The target was the RNA polymerase sigma-70 region 2 domain-containing protein from Thermomonosporaceae.

Target sequence (residues named without a prefix): MTLEPPPDRELWIRARDGDERAFGELFDRHSRTIYNYCFRRTADWSAAEDLTSVVFMETWRRRAKVRLSTDSLLPWLYGVAANVLNNHRRSLRAASWFGWDVAEVEPVTVRVCEDV

Starting antibody Fv (heavy chain H: and light chain L:, each numbered sequentially): VH: EVQLQESGPSLVKPSQTLSLTCSVTGDSVTDQERSWIRKFPGNKLEYMGYIDVIGDTGYHPSLKSRISITRDTSKNQYYLQLNSVTTEDTATYYCASLEQGVWGAGTTVTVSS VL: DIVLTQSPATLSVTPGDSVSLSCRASQSIRDFLHWYQQKSHESPRLLIKYATTRLSGIPSRFSGSGSGTDFTLSINSVETEDFGMYFCQQNMQLPFTFGGGTKLEIK

Predicted starting complex, target first:
Amino acid sequence: MTLEPPPDRELWIRARDGDERAFGELFDRHSRTIYNYCFRRTADWSAAEDLTSVVFMETWRRRAKVRLSTDSLLPWLYGVAANVLNNHRRSLRAASWFGWDVAEVEPVTVRVCEDV
Amino acid sequence: EVQLQESGPSLVKPSQTLSLTCSVTGDSVTDQERSWIRKFPGNKLEYMGYIDVIGDTGYHPSLKSRISITRDTSKNQYYLQLNSVTTEDTATYYCASLEQGVWGAGTTVTVSS
Amino acid sequence: DIVLTQSPATLSVTPGDSVSLSCRASQSIRDFLHWYQQKSHESPRLLIKYATTRLSGIPSRFSGSGSGTDFTLSINSVETEDFGMYFCQQNMQLPFTFGGGTKLEIK
Repeated sequence: MTLEPPPDRELWIRARDGDERAFGELFDRHSRTIYNYCFRRTADWSAAEDLTSVVFMETWRRRAKVRLSTDSLLPWLYGVAANVLNNHRRSLRAASWFGWDVAEVEPVTVRVCEDV
Repeated sequence: EVQLQESGPSLVKPSQTLSLTCSVTGDSVTDQERSWIRKFPGNKLEYMGYIDVIGDTGYHPSLKSRISITRDTSKNQYYLQLNSVTTEDTATYYCASLEQGVWGAGTTVTVSS
Repeated sequence: DIVLTQSPATLSVTPGDSVSLSCRASQSIRDFLHWYQQKSHESPRLLIKYATTRLSGIPSRFSGSGSGTDFTLSINSVETEDFGMYFCQQNMQLPFTFGGGTKLEIK
């Protein structure tokens, strides 16, 4: 008996067609990865949970526009997460501006296959 | 199937730069966060750092002043550079994609005069 | 740094015995705890990720439990191929850290 989970691309094709269970499997598979990515960059559990939810909501909302360039959804998820984090960091920098002098690091612009 | 393979010198002199290459097959080097880990004599493992999908890096604080992790998407490789090595840097070096649970076989580097 | 303390350092057993390996974190790491096996001259092999999730292809005799600071890897009815080193690893925050390992050896 061989129990092999389907690749992301197979699940993604079904999710694009509105299969919520297939998207739920992608969420179960990758949400902790995205959570950890966000937590490492915010050091805030609540922010990391909120940002992760935003990443997956945006991925679902935009699903018809997304074609995977590989067999993995992770590159897309990371691209969305980077943009969500950059917006979050700009909000945090604005809040901290009133309380401290800070050195700013230029945000990295992520380009993913949005136009496909 | 995703595979990782380390390459580089097995002997480096103190004060020199250690440079290692990880060759990735089975996916694109940008598909996953890619890491370097080393195992010292005595079986202590140390996470050295990563390069993520979008090219941002994170390093162990004790190494931050002398470590660099880079990648070359056209060669499907990523690299470790560790400057100013000492005998304390003698270890087995692994490249790994921790989210996939995929590790290279490891390459032993001795730092000695 | 988050310190992971594994115990015991060595566990000597007979094939067929059931064992538990402990990993304790110096602060909560929620479920960001992973278990590896490493045999001599081999790469580490990921067994369990996120405290409880067994990877595809890993025998069902391996199971993980715990959260927060106290984690356990259980091996139900040890087989001869199971002898080797076992490490826990956390990826909640940098620097990511590993436990010191538990050696599982034949009695």

All structures and effects on binding described here came from computation, with nothing measured at the bench.

The first variant, H:p.Gly58Phe, raised predicted affinity and became the baseline. Neither residue at this CDR-H2 position held a consistent target contact, so the benefit may have come through the accompanying shift in pose. H:Glu33 gained a salt bridge with Arg41, H:Asp31 settled against Pro75, and L:Ser56 hydrogen-bonded to Glu4. In exchange, H:Tyr50 lost its packing against Arg40, H:Val53 left Pro75, and L:Arg30 lost its salt bridge with Glu49.

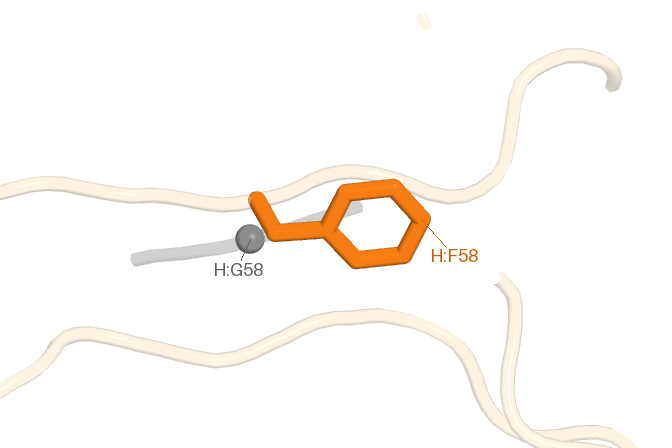
H:p.Gly58Phe, with the old side chain gray and the new one orange; target residues, otherwise blue, are too distant to appear. In every panel, a dashed line is a polar contact in that particular model; some don't hold up in repeat predictions, and the text doesn't count them.

With H:p.Gly26Ile/H:p.Asp31Asn/H:p.Tyr50Pro/L:p.Phe96Lys, predicted affinity fell sharply, and the baseline stayed. H:Tyr50 had been hydrogen-bonding to Arg40 and Arg41, L:Phe96 had rested against Arg40, and H:Asp31 against Pro75. The variant could not be placed reliably on the target. A lysine near Arg40 could be repelled, and proline cannot replace tyrosine's hydrogen bonds, but neither mutation was tested alone.

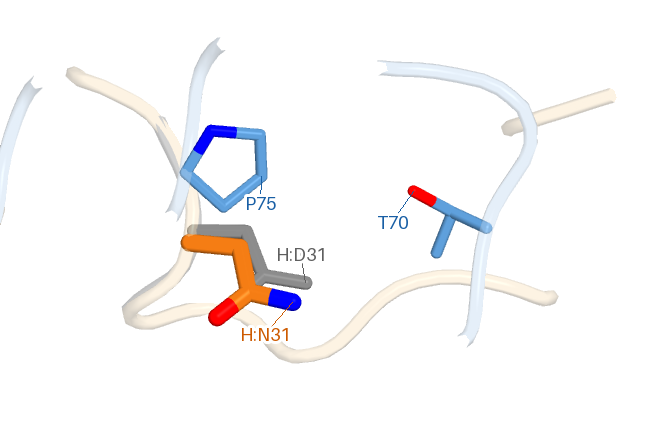
H:p.Asp31Asn near Thr70 and Pro75, with the variant overlaid on the baseline pose.

L:p.Tyr50Trp, in CDR-L2, was predicted to be tolerated, with no clear gain, and was not kept. Tryptophan lay against Arg32 as tyrosine had, but the hydrogen bond to Thr33 disappeared. Either ring apparently offered a suitable flat surface for the arginine.

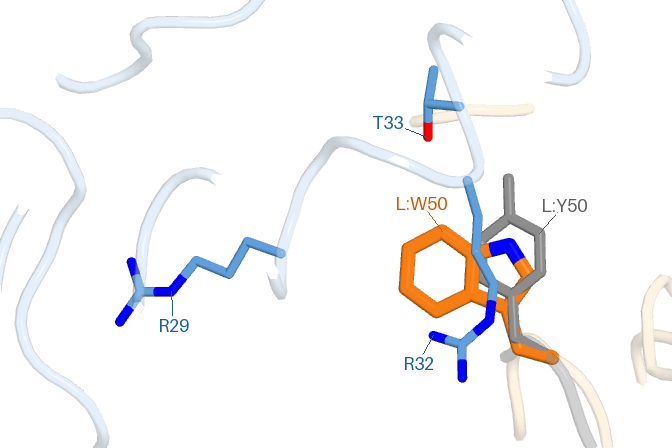
L:p.Tyr50Trp beside Arg29, Arg32 and Thr33.

The combination H:p.Asp27Glu/H:p.Thr30Tyr/H:p.Asp31Ile/L:p.Tyr50Met was predicted to be severely damaging and was discarded. It replaced the aspartate against Pro75 and the ring that engaged Arg32 and Thr33, while enlarging two CDR-H1 residues that had little or no target contact. No dependable pose emerged, leaving the cause unresolved.

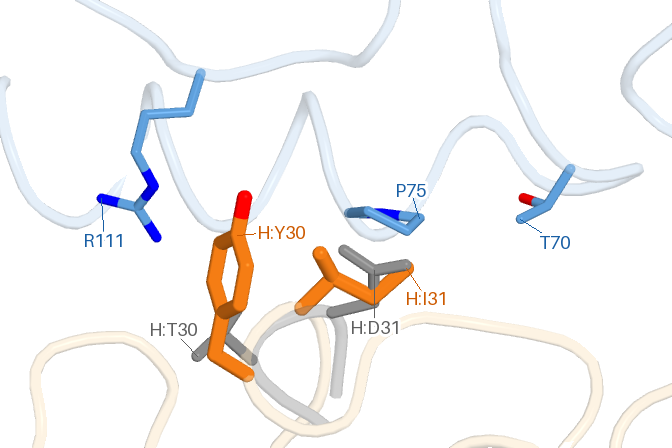
H:p.Thr30Tyr/H:p.Asp31Ile superimposed on the baseline pose, with Thr70, Pro75 and Arg111.

For H:p.Tyr50Leu/L:p.Tyr50Trp/L:p.Asn91Tyr/L:p.Phe96Asp, predicted affinity rose, and all four mutations entered the baseline. In CDR-L3, L:Asp96 formed a salt bridge with Arg40, where phenylalanine had offered only packing. H:Leu50 gave up tyrosine's hydrogen bonds to Arg40 and Arg41 for a hydrophobic contact with Trp100. L:Trp50 stayed against Arg32, and L:Tyr91 preserved the backbone hydrogen bond to Asn36.

The pose also shifted, bringing H:Glu33 against Tyr37 and letting H:Asp52 hydrogen-bond to Tyr37 and lean on Arg41. Better charge matching around the arginines plausibly helped, although the gain belonged to the set as a whole.

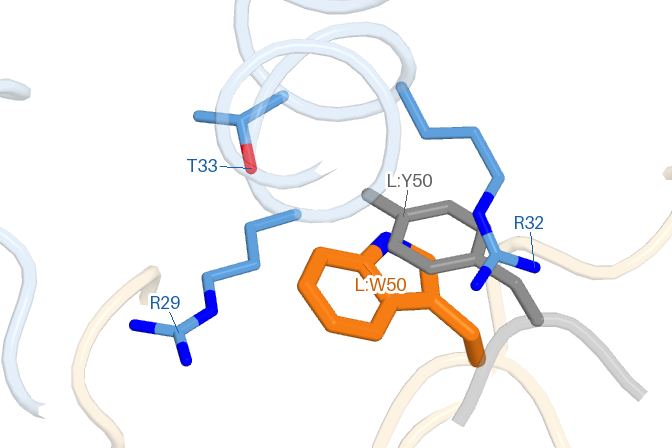
L:p.Tyr50Trp with target residues Arg29, Arg32 and Thr33.

H:p.Gln32Tyr left predicted affinity essentially unchanged and was not adopted. The CDR-H1 glutamine had only grazed Leu74 and Tyr78, whereas tyrosine nestled against both and against Pro75. An aromatic ring suits such a nonpolar patch, so the contacts did not explain the lack of benefit.

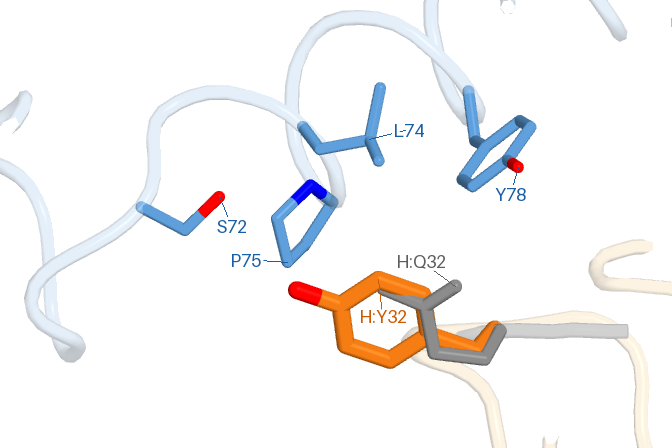
H:p.Gln32Tyr next to Ser72, Leu74, Pro75 and Tyr78.

Next came H:p.Asp31Glu/H:p.Phe58Asn/H:p.Glu99Asp/L:p.Tyr91Leu, which lowered predicted affinity and was dropped. H:Phe58 had by now come to lie against the target's Gly99 and Trp100. Asparagine still touched Trp100 and hydrogen-bonded to the Gly99 backbone, but offered less nonpolar surface. In CDR-H3, the shorter H:Asp99 bonded to Tyr78 instead of Thr33. The other two positions kept their contacts with Pro75 and Asn36, making the lost ring and the redirected acid the likelier causes.

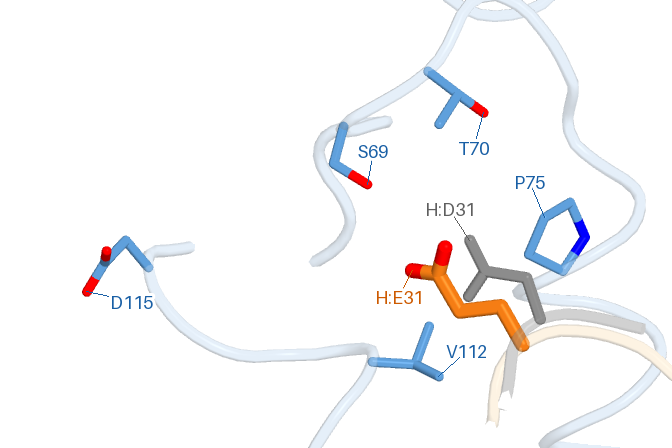
H:p.Asp31Glu among Ser69, Thr70, Pro75, Val112 and Asp115.

H:p.Leu50Tyr/H:p.Glu99Asp/L:p.Tyr91Ser/L:p.Met92Phe was predicted to be damaging, so the baseline held. The restored H:Tyr50 engaged Arg41 instead of Trp100, and H:Asp99 again swapped Thr33 for Tyr78. L:Ser91 added a hydrogen bond to Asn36, but L:Phe92 kept only Phe39, losing methionine's contact with Trp45 and its backbone bond to Asn36. As the pose moved, packing also vanished between H:Asp56 and Trp100, H:Glu33 and Tyr37, and H:Asp52 and Arg41. The new hydrogen bonds apparently could not repay these losses.

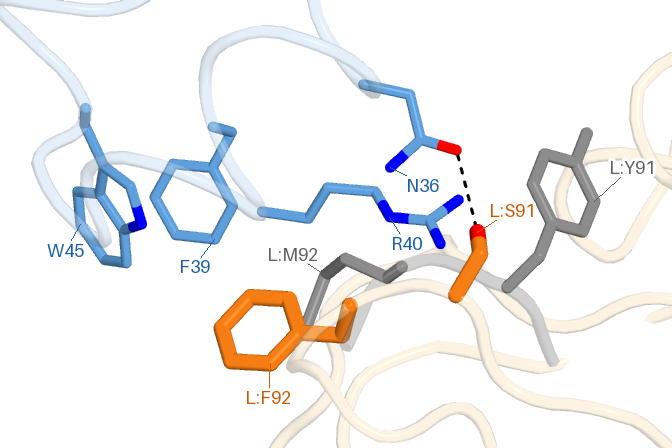
L:p.Tyr91Ser/L:p.Met92Phe with Asn36, Phe39, Arg40 and Trp45.

In CDR-L1, L:p.Phe32Val was predicted to be advantageous and was carried forward. Phenylalanine had pressed against Tyr35 and Asn36, while valine only brushed Asn36. Elsewhere, L:Tyr91 gained a backbone hydrogen bond to Arg40, and H:Asp52 moved its packing from Arg41 to Tyr37. The smaller side chain may have let the other loops seat better.

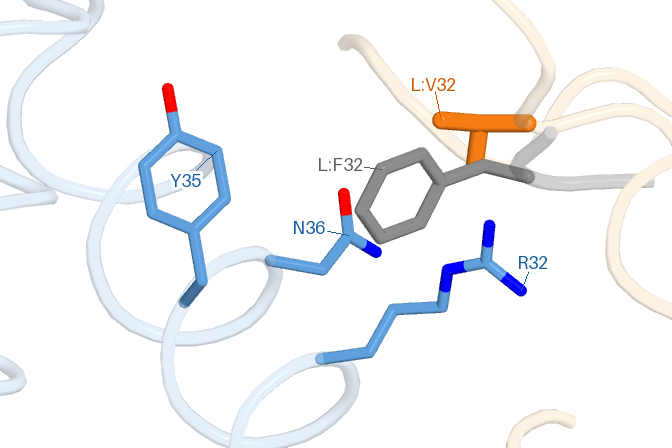
L:p.Phe32Val facing Arg32, Tyr35 and Asn36.

After L:p.Thr53Ile, predicted affinity held steady, and threonine was retained. Both side chains only skimmed Arg32, suggesting that this CDR-L2 position was too peripheral for added hydrophobicity to matter.

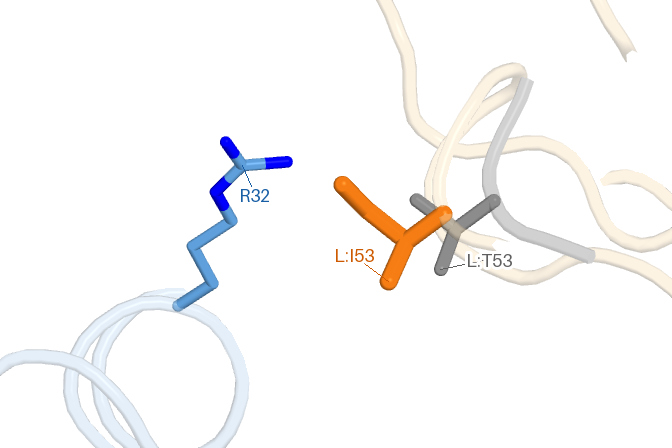
L:p.Thr53Ile near Arg32.

L:p.Asp96Trp made predicted affinity fall and was rejected. The salt bridge with Arg40 was lost, tryptophan scarcely reached Asn36, and the antibody took a different pose. This single mutation supported the value of an acid opposite Arg40, though tryptophan's bulk could also have contributed.

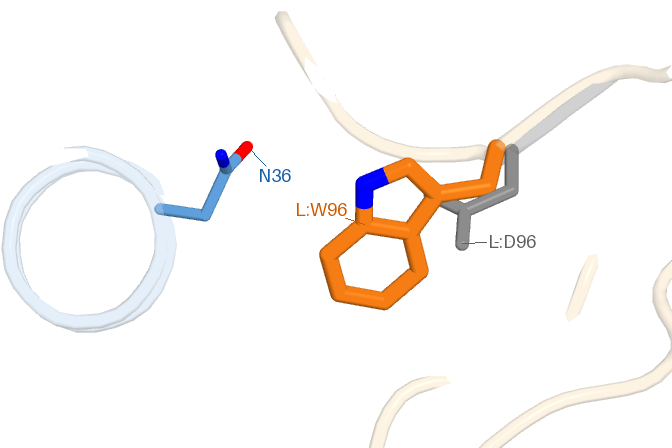
L:p.Asp96Trp near Asn36, with the baseline binder overlaid on the variant's pose.

The variant L:p.Tyr91Thr was predicted to be tolerated but did not displace the baseline. Threonine kept the backbone hydrogen bond to Asn36 while losing both the packing and the backbone bond with Arg40. The Asn36 bond had now survived with five different residues here, as one might expect of a main-chain interaction.

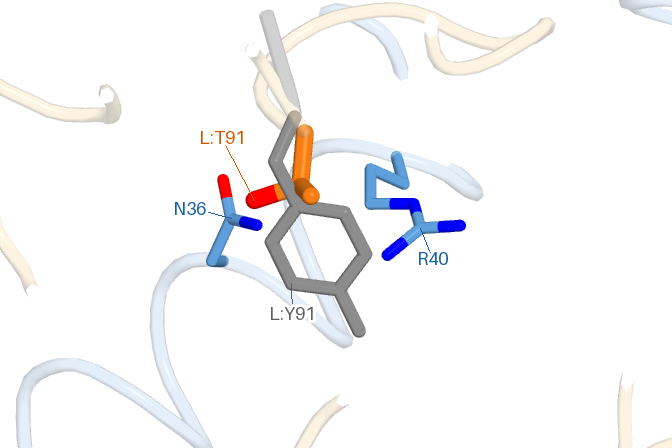
L:p.Tyr91Thr alongside Asn36 and Arg40.

With H:p.Asp31Lys/H:p.Ile54Leu/H:p.Asp56Gly/L:p.Arg30Asp, predicted affinity fell steeply, and none was kept. H:Lys31 still met Pro75, but the charge reversal removed a salt bridge that aspartate had formed with Arg111. H:Gly56 lost aspartate's packing against Trp100 and Val102 and its hydrogen bond to the Ala103 backbone. H:Leu54 stayed on Ala82 and traded Val108 for Asn83, while L:Asp30 gave up only a faint touch on Tyr35. Contacts from H:Glu33 to Tyr37 and H:Glu99 to Thr33 also suffered. Removing the two heavy-chain aspartates looked most costly, though neither change was isolated.

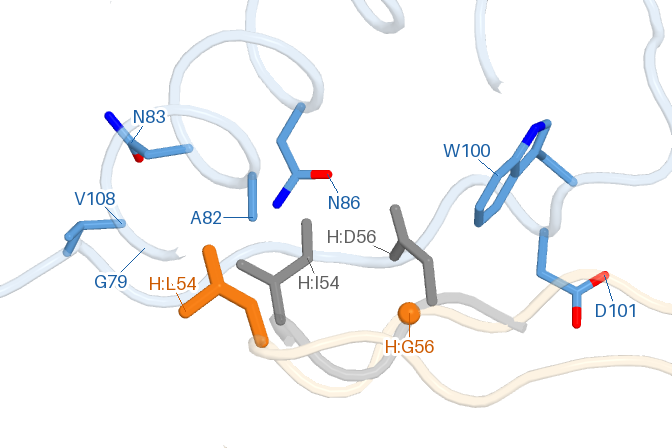
H:p.Ile54Leu/H:p.Asp56Gly amid target residues including Ala82, Asn83, Trp100 and Val108.

H:p.Gln32Leu/H:p.Glu33Met/H:p.Ile54His/L:p.Asp96Phe was predicted to be highly damaging and was set aside. It removed the acids that had paired with Arg41 (H:Glu33) and Arg40 (L:Asp96), and put a more polar histidine where isoleucine had met Ala82 and Val108. Losing both salt bridges was a plausible cause, but the variant's pose was too uncertain to show new contacts.

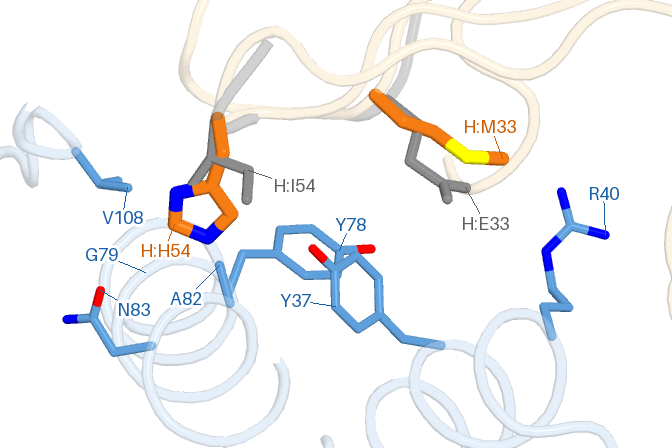
H:p.Glu33Met/H:p.Ile54His mapped onto the baseline pose, with neighbours including Tyr37, Arg40, Ala82 and Val108.

For H:p.Thr30Pro/H:p.Gln32Tyr/H:p.Ile54Pro, predicted affinity rose, giving a new baseline. H:Tyr32 again covered Leu74, Pro75 and Tyr78, and H:Pro54 preserved isoleucine's contacts with Ala82 and Val108. H:Pro30, like threonine, made no lasting contact, and H:Glu33 lost its packing against Tyr37. Since the tyrosine alone had been neutral on an earlier baseline, the prolines may have helped by stiffening the loops, though their separate effects were unknown.

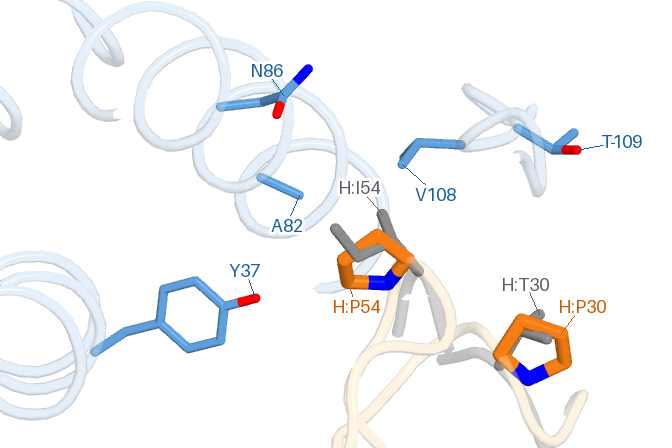
H:p.Thr30Pro/H:p.Ile54Pro with Tyr37, Ala82, Asn86, Val108 and Thr109.

H:p.Leu50Met made no appreciable difference to predicted affinity, so leucine stayed. Both hydrophobic side chains rested against Trp100 and seemed interchangeable there. A new main-chain hydrogen bond between H:Tyr59 and the target's Gly99 brought no evident benefit.

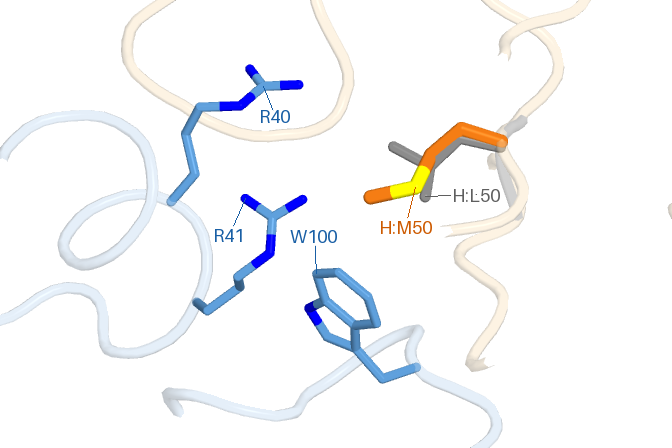
H:p.Leu50Met beside Arg40, Arg41 and Trp100.

The best design overall carried H:p.Thr30Pro/H:p.Gln32Tyr/H:p.Tyr50Leu/H:p.Ile54Pro/H:p.Gly58Phe and L:p.Phe32Val/L:p.Tyr50Trp/L:p.Asn91Tyr/L:p.Phe96Asp. Its predicted affinity was far above that of the starting antibody, and its interface was modelled with confidence.

Final sequence: VH: EVQLQESGPSLVKPSQTLSLTCSVTGDSVPDYERSWIRKFPGNKLEYMGLIDVPGDTFYHPSLKSRISITRDTSKNQYYLQLNSVTTEDTATYYCASLEQGVWGAGTTVTVSS VL: DIVLTQSPATLSVTPGDSVSLSCRASQSIRDVLHWYQQKSHESPRLLIKWATTRLSGIPSRFSGSGSGTDFTLSINSVETEDFGMYFCQQYMQLPDTFGGGTKLEIK

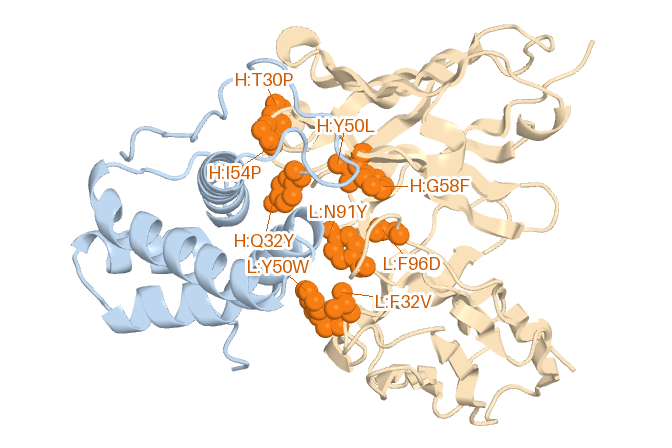
The whole final complex, with the target pale blue, the binder pale orange and side chains that differ from the start as orange spheres.

Taken together, the predictions favored acidic side chains facing this target's arginines. L:Asp96, H:Glu33 and H:Asp52 surrounded Arg40 and Arg41, H:Asp31 paired with Arg111, and L:Asp31 with Arg32. Of these, only L:Asp96 was tested by a single mutation. Glutamate also appeared preferable at H:99, where it reached Thr33 and aspartate did not.

Around those charges, the favored design presented a flexible hydrophobic residue at H:50 and an aromatic one at H:58 to Trp100, with H:Asp56 holding the same target loop. It placed a ring at L:50 against Arg32, L:Met92 against Phe39 and Trp45, H:Tyr32 over Leu74, Pro75 and Tyr78, and a compact H:Pro54 against Ala82 and Val108. Valine was preferred to phenylalanine at L:32, while L:53 and L:91 allowed some latitude. The predictions argued against a bulky aromatic at L:96 and, less directly because the mutations came in groups, against removing or reversing the other interface acids, placing lysine near Arg40, or giving up the packing around Trp100.